# Redesigning an antibody against an archaeal HMA domain-containing protein

The target is an HMA domain-containing protein from Archaea.

Target sequence: MLAAWAWEPELWLWNDYQKIKKLKIHMEVKKMKKKITVEGMHCASCATNIERSLKKISGVESAKVSMMTRKAIIEADEKVTDEELKKAVARAGYKAISIE

Starting antibody Fv, numbered sequentially along each chain: VH: QVQLVQSGAEVRKPGASTKVSCKASGYTFTSSLYHWVRQAPGQGLEWMGIILDFTRFPTYAQKLQGRVTMTRDTSTSTVYMELSSLRSEDTAVYYCARTSVSEDYDDSYSSYWGQGTLVTVSS VL: QSVLTQPSSVSGTPGQRVTISCSGSSSNIGNELINWYQQLPGTAPKLLIYGNSRRLSGVPDRFSGSKSGTSASLAISGLQSEDEADYYCAALDIDNFVEVFGGGTKLTVL

A model of the two together, with the target as the first chain:
Amino acid sequence: MLAAWAWEPELWLWNDYQKIKKLKIHMEVKKMKKKITVEGMHCASCATNIERSLKKISGVESAKVSMMTRKAIIEADEKVTDEELKKAVARAGYKAISIE
Amino acid sequence: QVQLVQSGAEVRKPGASTKVSCKASGYTFTSSLYHWVRQAPGQGLEWMGIILDFTRFPTYAQKLQGRVTMTRDTSTSTVYMELSSLRSEDTAVYYCARTSVSEDYDDSYSSYWGQGTLVTVSS
Amino acid sequence: QSVLTQPSSVSGTPGQRVTISCSGSSSNIGNELINWYQQLPGTAPKLLIYGNSRRLSGVPDRFSGSKSGTSASLAISGLQSEDEADYYCAALDIDNFVEVFGGGTKLTVL
Repeated sequence: MLAAWAWEPELWLWNDYQKIKKLKIHMEVKKMKKKITVEGMHCASCATNIERSLKKISGVESAKVSMMTRKAIIEADEKVTDEELKKAVARAGYKAISIE
Repeated sequence: QVQLVQSGAEVRKPGASTKVSCKASGYTFTSSLYHWVRQAPGQGLEWMGIILDFTRFPTYAQKLQGRVTMTRDTSTSTVYMELSSLRSEDTAVYYCARTSVSEDYDDSYSSYWGQGTLVTVSS
Repeated sequence: QSVLTQPSSVSGTPGQRVTISCSGSSSNIGNELINWYQQLPGTAPKLLIYGNSRRLSGVPDRFSGSKSGTSASLAISGLQSEDEADYYCAALDIDNFVEVFGGGTKLTVL
């Protein structure tokens, strides 16, 4: 009675496939979008400073600040926390009123 | 902590083959992705292929398909890159690099590069 | 033809902020990950940024990566003389395990 393992070559490929899939999940970037309302933004240089501060956060892919709406729109890795976002706005000299 | 030590510099004639080794030390059993990358003198980085240390199915750069073979020996924690039908334009420093993602809760990356192996192809 | 285009050189003075662009043709959303590598003169490359915008442990926070559409960017703030190096973007397709490098950018610190 030779081993049933030799009879099922797809089982070995399936195990490798599961390991590859697990590796891909760990490497994958899951994005989120956040909207930050910012207090005290009155000028174009304010917007630029806030954008640069937000982009320094590891995992923030983009940040766009509108003076018109006084909001920052963030695309980021889901692991970026609201606390990190608040700290980045504070570092630029402003205050995050709300994050949605 | 991982260190990658590559085999020594080589001089080869056109038409010959070279096989570069990359040995990992300080190593745990985690799934890793190995890149092979070369750099001709004064030029940029060129990707050659990827091999995973838990499978035997590498991927190769299309321009090198048919001339490159990447293998592994898990018992010695070593990966190999063999390039055949060498040409003068294959003169380069050959690098291996190892990327691992932590299986623990933080999903942190680790990335290590070998010291490079100069392969000179001259008549 | 190269999938990723970088400027051949960028320069700045200490304390400045510089950016290095990386422009690609179309790529699969979520399946291609942009990495940034630094190569100091005479050394092997090292990874700075992975997964578009994530900073490798030990890399100073003055290095940051961003991605929008088919373009990616490496920003270096508070430029220092030791930042003088070649910088490469690379696109990693994790579905097929293929990678392509940009042509590289030489950063000169004046």

All structures and binding effects here come from calculation, not experiment.

## Isoleucine in place of heavy-chain Val101, tyrosine in place of light-chain Arg54

Val101 rests against target His26. Arg54 forms a salt bridge with target Asp77, but also sits near the target's like-charged Lys79. Is that positive charge worth giving up?

Result: Predicted affinity falls sharply, and no reliable complex emerges. Losing the salt bridge may outweigh any relief from repulsion, though the larger isoleucine could also be responsible.

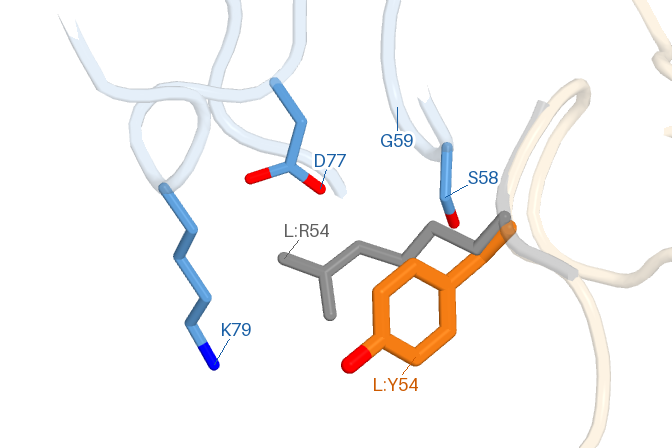
Tyrosine (orange) in place of light-chain Arg54 (gray), overlaid on the baseline pose near target Asp77 and Lys79 (blue). Each close-up shows one of several predicted models, with close polar atoms joined by dashes; the text counts only contacts that most of the models share.

## Threonine in place of heavy-chain Val101, arginine and leucine in place of light-chain Ser53 and Phe97

Val101 touches target His26, Ser53 hydrogen-bonds to the backbone of target Gly59, and Phe97 lies across target Ile20, Leu23 and Lys24. What happens when these sites change together?

Result: The variant scores far below the baseline, still the starting design. Its placement is uncertain, so crowding by arginine and lost hydrophobic contact are only possible explanations.

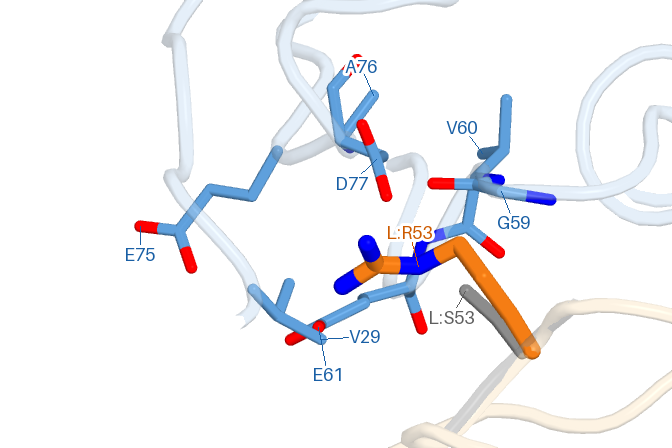
Arginine in place of light-chain Ser53, overlaid on the baseline pose near target Gly59, Val60 and Glu61.

## Arginine in place of light-chain Asn52

Asn52 hydrogen-bonds to target Glu61. Would a positive side chain make a better partner for this glutamate?

Result: The calculation strongly disfavors it and finds no dependable binding arrangement. Opposite charges attract, but arginine may be too long for a site that accommodates a compact amide.

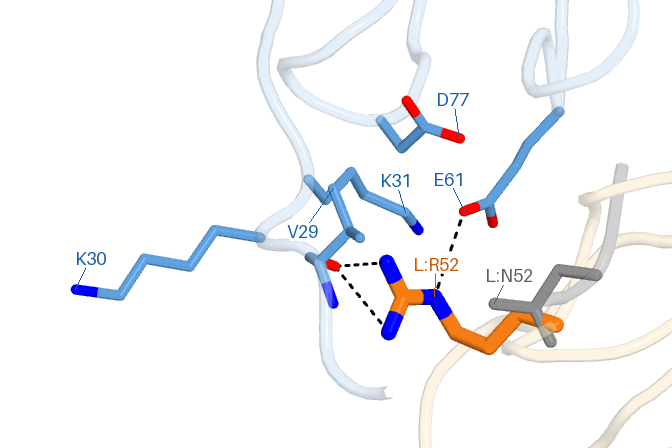
Arginine in place of light-chain Asn52, with target Val29, Lys31 and Glu61.

## Tyrosine and leucine in place of heavy-chain Leu33 and Phe54

Leu33 contacts target Met27, while Phe54 covers Lys19, Ile20 and Leu23 on a target helix. Can the aromatic and aliphatic side chains trade roles?

Result: The pair is predicted to diminish binding greatly, leaving the complex ill-defined. Tyrosine could crowd the methionine, or leucine could cover too little of the helix.

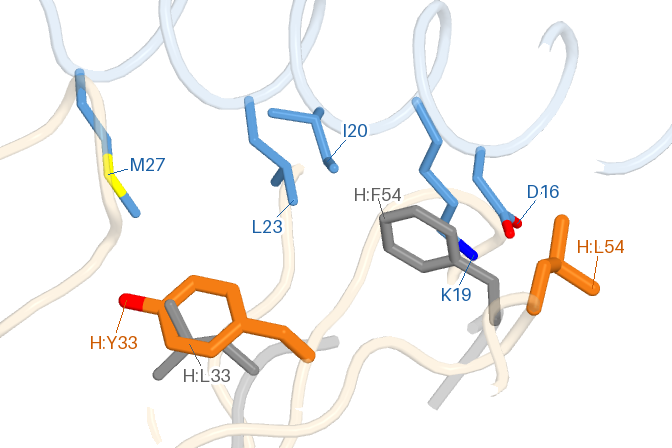
Tyrosine and leucine in place of heavy-chain Leu33 and Phe54, with target Lys19, Ile20, Leu23 and Met27.

## Glycine and phenylalanine in place of heavy-chain Thr55 and Tyr109, glycine in place of light-chain Ser53

Thr55 touches target Asp16 and Ile20, Tyr109 grazes target Met27, and Ser53 bonds to target Gly59. Does removing their hydroxyl groups help or hurt?

Result: Predicted affinity falls steeply, with no trustworthy structure to inspect. The glycines remove side-chain contacts and may also loosen their loops, making the bound shape costlier to adopt.

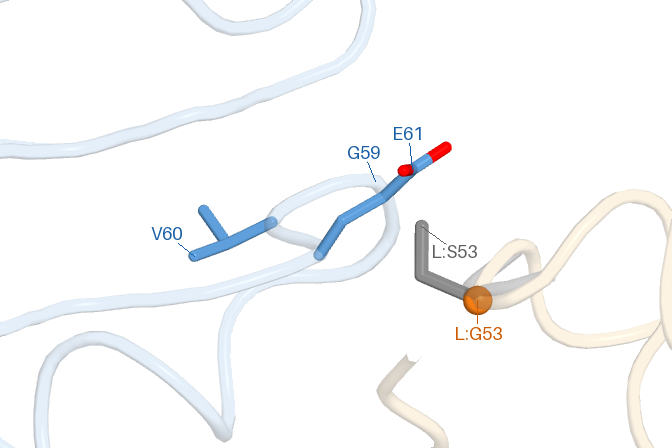
Glycine in place of light-chain Ser53, overlaid on the baseline pose near target Gly59, Val60 and Glu61.

## Tyrosine in place of light-chain Arg55

Arg55 hydrogen-bonds to the backbone of target Lys56, and its own backbone bonds to target Ser58. How does an aromatic ring fare here?

Result: Tyrosine scores far below arginine, and the antibody cannot be placed with confidence. A rigid ring probably cannot reproduce arginine's flexible reach toward the target backbone.

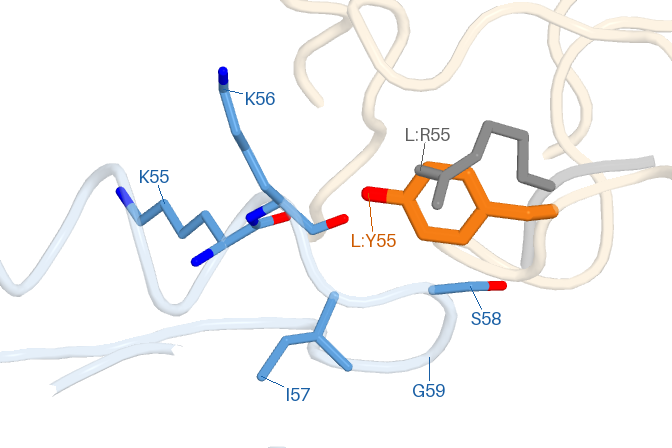
Tyrosine in place of light-chain Arg55, overlaid on the baseline pose near target Lys56 and Ser58.

## Serine in place of heavy-chain Asp107, lysine in place of light-chain Arg55

Asp107 hydrogen-bonds to target His26 and forms a salt bridge with target Lys79. Arg55 reaches the backbone of target Lys56. What do a neutral hydroxyl and a different positive group offer?

Result: This variant is heavily disfavored by the calculation and yields no convincing complex. Lysine keeps arginine's charge but not its hydrogen-bonding geometry, which may matter, although serine's effect cannot be separated out.

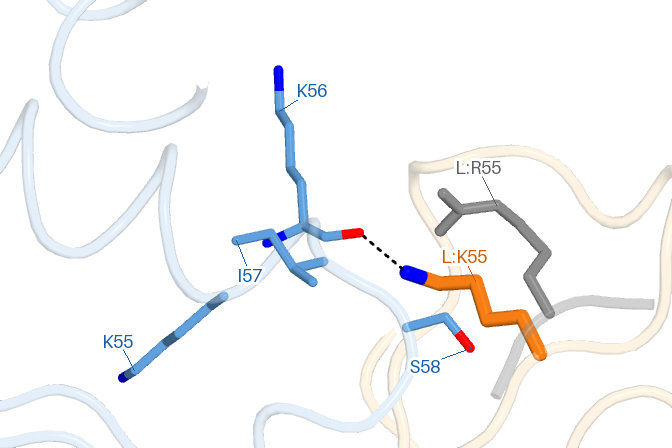
Lysine in place of light-chain Arg55, with target Lys56, Ile57 and Ser58.

## Glutamate in place of heavy-chain Tyr105

Tyr105, in the CDR-H3 loop, has no consistent contact with the target. Does a negative charge there make any difference?

Result: Predicted affinity rises, and this variant becomes the baseline. Glu105 only brushes target Lys79, so direct contact explains little. Longer-range attraction to the lysine-rich target is a plausible reason.

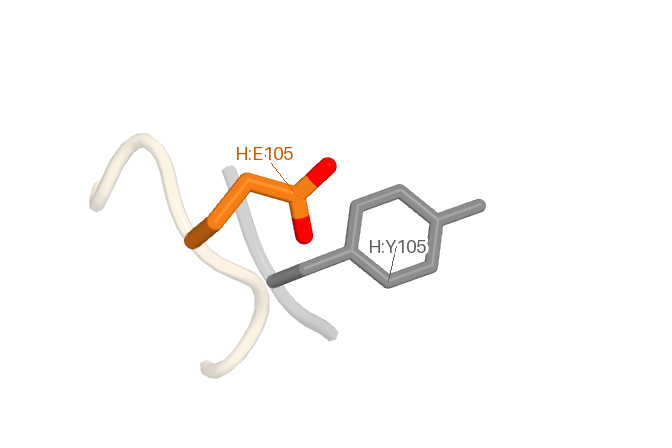
Glutamate in place of heavy-chain Tyr105, with no target residue near enough to draw.

## Glutamine in place of heavy-chain Phe54

Phe54 lies against target Lys19, Ile20 and Leu23. Would a polar amide suit this partly charged, partly hydrophobic patch?

Result: The replacement is predicted to diminish binding severely. Gln54 makes no lasting contact, and heavy-chain Glu103 and Asp107 lose their hold on target His26, although light-chain Arg54 gains a hydrogen bond to the backbone of target Glu28. The ring seems to anchor the heavy chain on the helix.

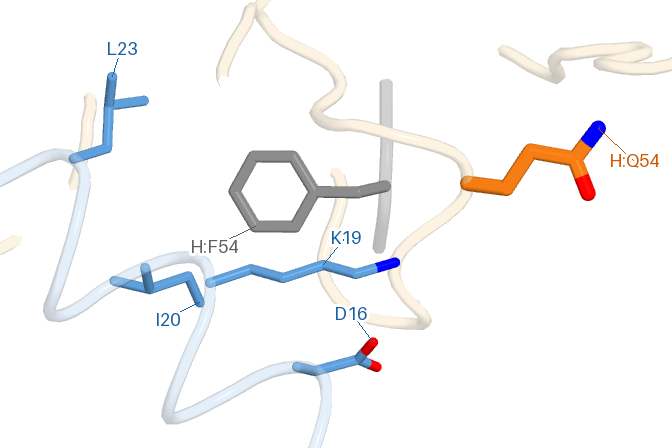
Glutamine in place of heavy-chain Phe54, with target Lys19, Ile20 and Leu23.

## Glycine in place of heavy-chain Arg56, glycine and aspartate in place of light-chain Leu33 and Ile94

Arg56 leans on target Trp12, Leu33 on target Val29, and Ile94 on target Met27 and Glu28. How does the interface respond to less bulk and another acid?

Result: The variant lands far below the baseline, without a credible bound structure. The glycines probably leave gaps, and aspartate may be repelled by target Glu28.

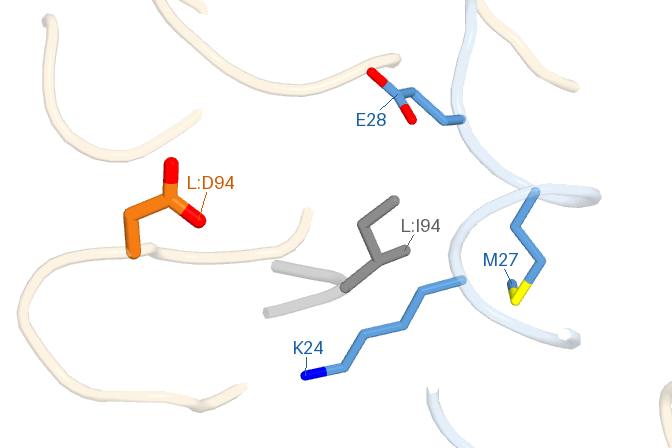
Aspartate in place of light-chain Ile94, overlaid on the baseline pose near target Lys24, Met27 and Glu28.

## Aspartate in place of heavy-chain Ser102, arginine and aspartate in place of light-chain Leu33 and Asn52

Ser102 skims target His26, Leu33 touches target Val29, and Asn52 bonds to target Glu61. Are charges useful at these positions?

Result: Predicted affinity falls a long way, and the binding geometry is unresolved. Asp52 would face another acid and Arg33 a nonpolar valine, and either mismatch could contribute.

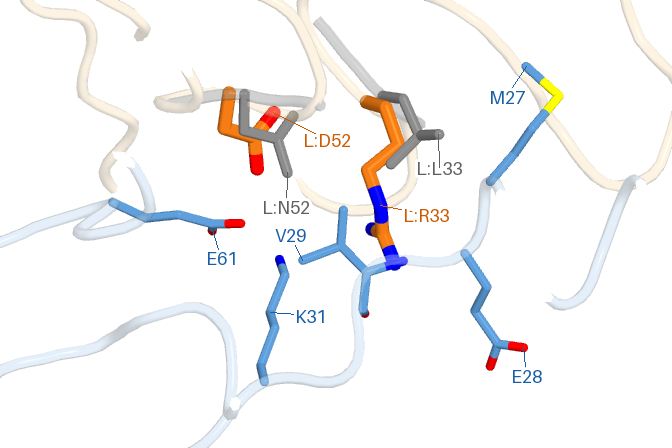
Arginine and aspartate in place of light-chain Leu33 and Asn52, overlaid on the baseline pose near target Val29 and Glu61.

## Glycine and leucine in place of light-chain Ser53 and Ile94

Ser53 holds target Gly59 through both backbone and side chain, while Ile94 contacts target Met27 and Glu28. What follows from trimming one side chain and moving the branch in the other?

Result: The calculation strongly disfavors the pair and settles on no clear complex. Gly53 also appeared in an earlier disfavored variant, which suggests that serine matters, though neither variant isolates it.

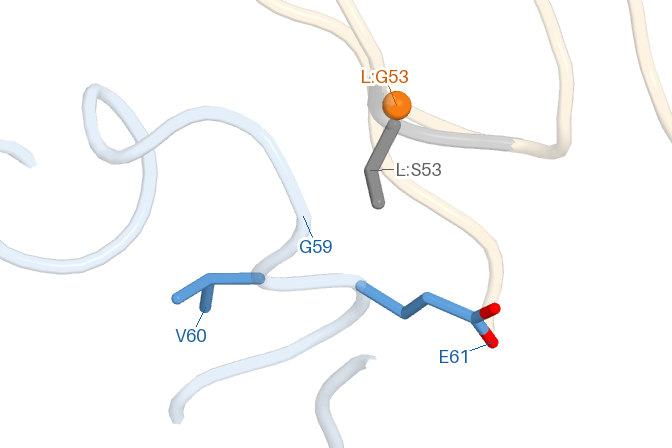
Glycine in place of light-chain Ser53, overlaid on the baseline pose beside target Gly59, Val60 and Glu61.

## Threonine in place of heavy-chain Tyr109, histidine in place of light-chain Asn52

Tyr109 lightly touches target Met27, and Asn52 hydrogen-bonds to target Glu61. Can other polar side chains fill these roles?

Result: The combination scores far below the baseline, and its orientation on the target is uncertain. Histidine may not match asparagine's fit, or the tyrosine ring may support the CDR-H3 loop.

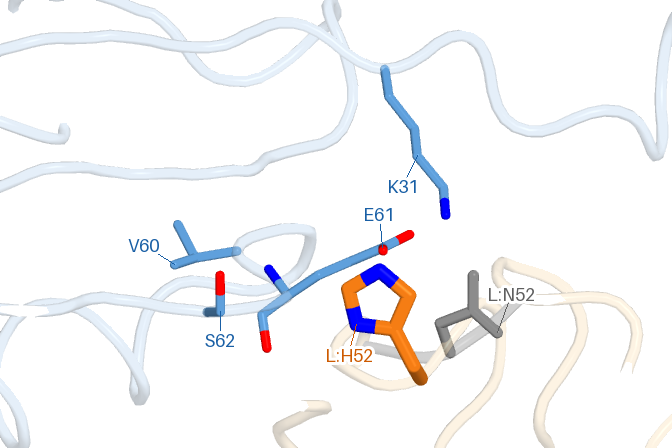
Histidine in place of light-chain Asn52, overlaid on the baseline pose near target Lys31 and Glu61.

## Tyrosine and valine in place of heavy-chain Leu52 and Thr55

In the baseline, Leu52 sits against target Ile20 and Leu23, and Thr55 against target Asp16. Does the helix welcome a larger ring and more nonpolar surface?

Result: Predicted affinity falls. Tyr52 keeps leucine's partners, Val55 adds target Ile20, and heavy-chain Tyr109 and light-chain Phe97 gain contact with target Met27. However, heavy-chain Asp107 loses its hydrogen bond to target His26 and its packing against that residue and Lys79. Extra bulk in one loop may displace another.

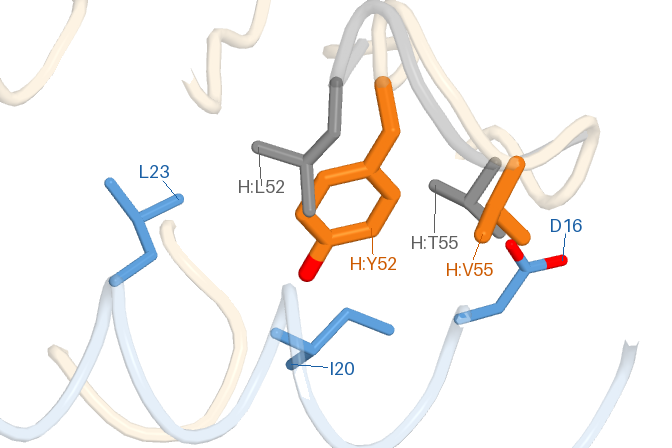
Tyrosine and valine in place of heavy-chain Leu52 and Thr55, with target Asp16, Ile20 and Leu23.

## Serine in place of heavy-chain Asp107, lysine in place of light-chain Gly51

Asp107 bonds to target His26 and pairs with target Lys79, while Gly51 only grazes target Val29 and Glu61. What comes of removing the acid and adding a long, positive side chain?

Result: The pair is predicted to boost binding, and both replacements join Glu105 in the baseline. Ser107 gives up the salt bridge but keeps the hydrogen bond. Lys51 bonds to the backbone of target His26 and lies along target Met27 and Val29. Filling that space plausibly helps, although the gain belongs to the pair.

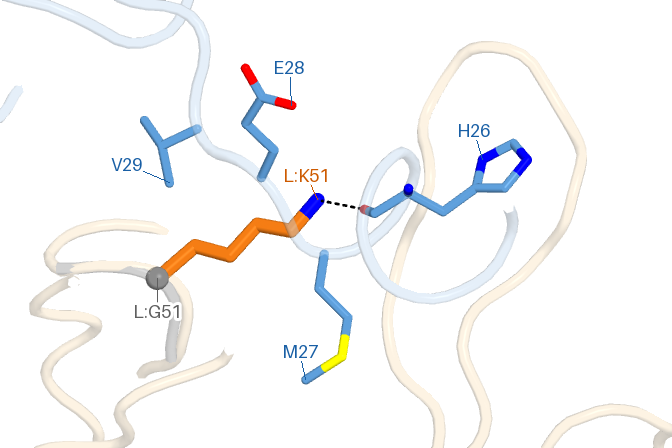
Lysine in place of light-chain Gly51, with target His26, Met27, Glu28 and Val29.

## Serine and aspartate in place of heavy-chain Thr55 and Ser107, isoleucine in place of light-chain Leu33

Thr55 now contacts target Asp16 and Ile20, Ser107 bonds to target His26, and Leu33 touches target Val29. What does restoring aspartate do alongside two conservative replacements?

Result: Predicted affinity is essentially unchanged, and the baseline stays. Asp107 and Ile33 keep the same partners, and light-chain Lys51 gains a hydrogen bond to the backbone of target Glu28. Ser55 barely reaches the helix, so gains and losses may cancel.

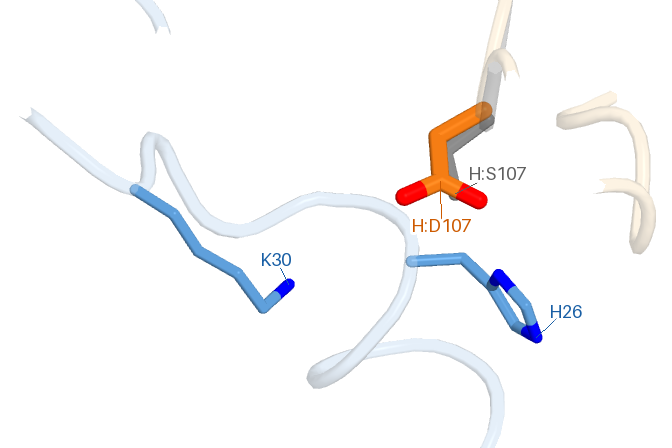
Aspartate in place of heavy-chain Ser107, with target His26 and Lys30.

## Glutamate and aspartate in place of heavy-chain Ser31 and Ser107, isoleucine in place of light-chain Leu33

Ser31 just reaches target Leu23, while Ser107 and Leu33 contact target His26 and Val29, respectively. How do Asp107 and Ile33 fare with Thr55 retained and an acid added to CDR-H1?

Result: The variant scores above the baseline, and all three replacements are kept. Asp107 holds target His26 and forms a salt bridge with target Lys30, Ile33 stays on target Val29, and Glu31 brushes target Lys19 and Leu23.

Elsewhere, heavy-chain Glu103 and Tyr109 gain hydrogen bonds to target His26 and the Met27 backbone, respectively, and light-chain Arg54 settles against target Lys79. Heavy-chain Val101 loses contact with target Leu23, and Glu105 loses a backbone bond to target Lys79. Compared with the previous variant, the advantage could come from Glu31's charge, Thr55's methyl group or both.

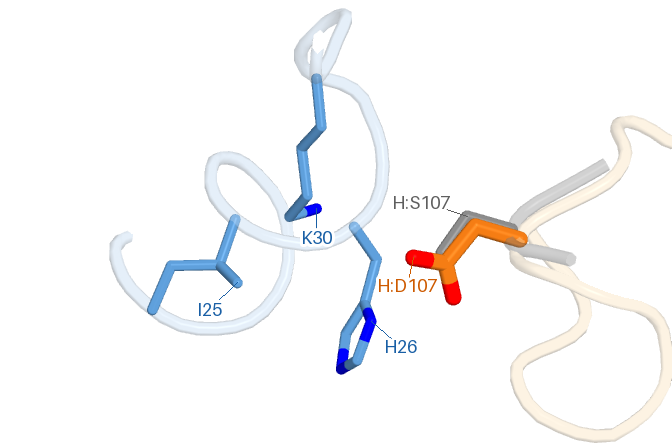
Aspartate in place of heavy-chain Ser107, with target Ile25, His26 and Lys30.

## The final design

This last variant is the best overall and scores far above the start. It carries heavy-chain Glu31 and Glu105 and light-chain Ile33 and Lys51, with heavy-chain Asp107 restored.

Final sequence: VH: QVQLVQSGAEVRKPGASTKVSCKASGYTFTESLYHWVRQAPGQGLEWMGIILDFTRFPTYAQKLQGRVTMTRDTSTSTVYMELSSLRSEDTAVYYCARTSVSEDEDDSYSSYWGQGTLVTVSS VL: QSVLTQPSSVSGTPGQRVTISCSGSSSNIGNEIINWYQQLPGTAPKLLIYKNSRRLSGVPDRFSGSKSGTSASLAISGLQSEDEADYYCAALDIDNFVEVFGGGTKLTVL

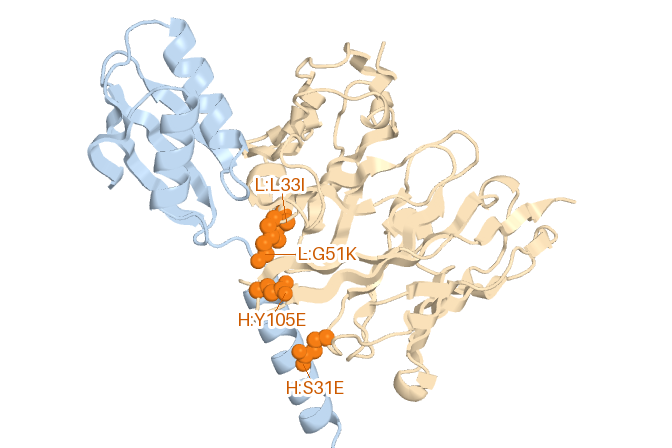
The final complex, with the target pale blue, the antibody pale orange and side chains that differ from the start as orange spheres.

## What this target wants from a binder

The predictions favor well-fitted hydrophobic side chains along target Ile20, Leu23 and Met27, supplied by heavy-chain Leu33, Leu52 and Phe54 and light-chain Ile94 and Phe97. The evidence is clearest for Phe54. Nearby, target Val29 accepts leucine or isoleucine at light-chain position 33.

They also favor precise hydrogen bonding from the light chain: a compact amide at position 52 for target Glu61, serine at 53 for target Gly59, and arginine at 55 for the target's Lys56 backbone. Light-chain Arg54 pairs with target Asp77. Target His26 is held by heavy-chain Glu103 and Asp107, with light-chain Lys51 reaching its backbone.

Acidic heavy-chain residues near target lysines feature in favored variants, and every predicted gain includes a replacement at a position that previously made little or no contact. The calculations therefore favor building outward from such underused positions, while avoiding glycine, extra bulk or mismatched polarity where the fit is already close.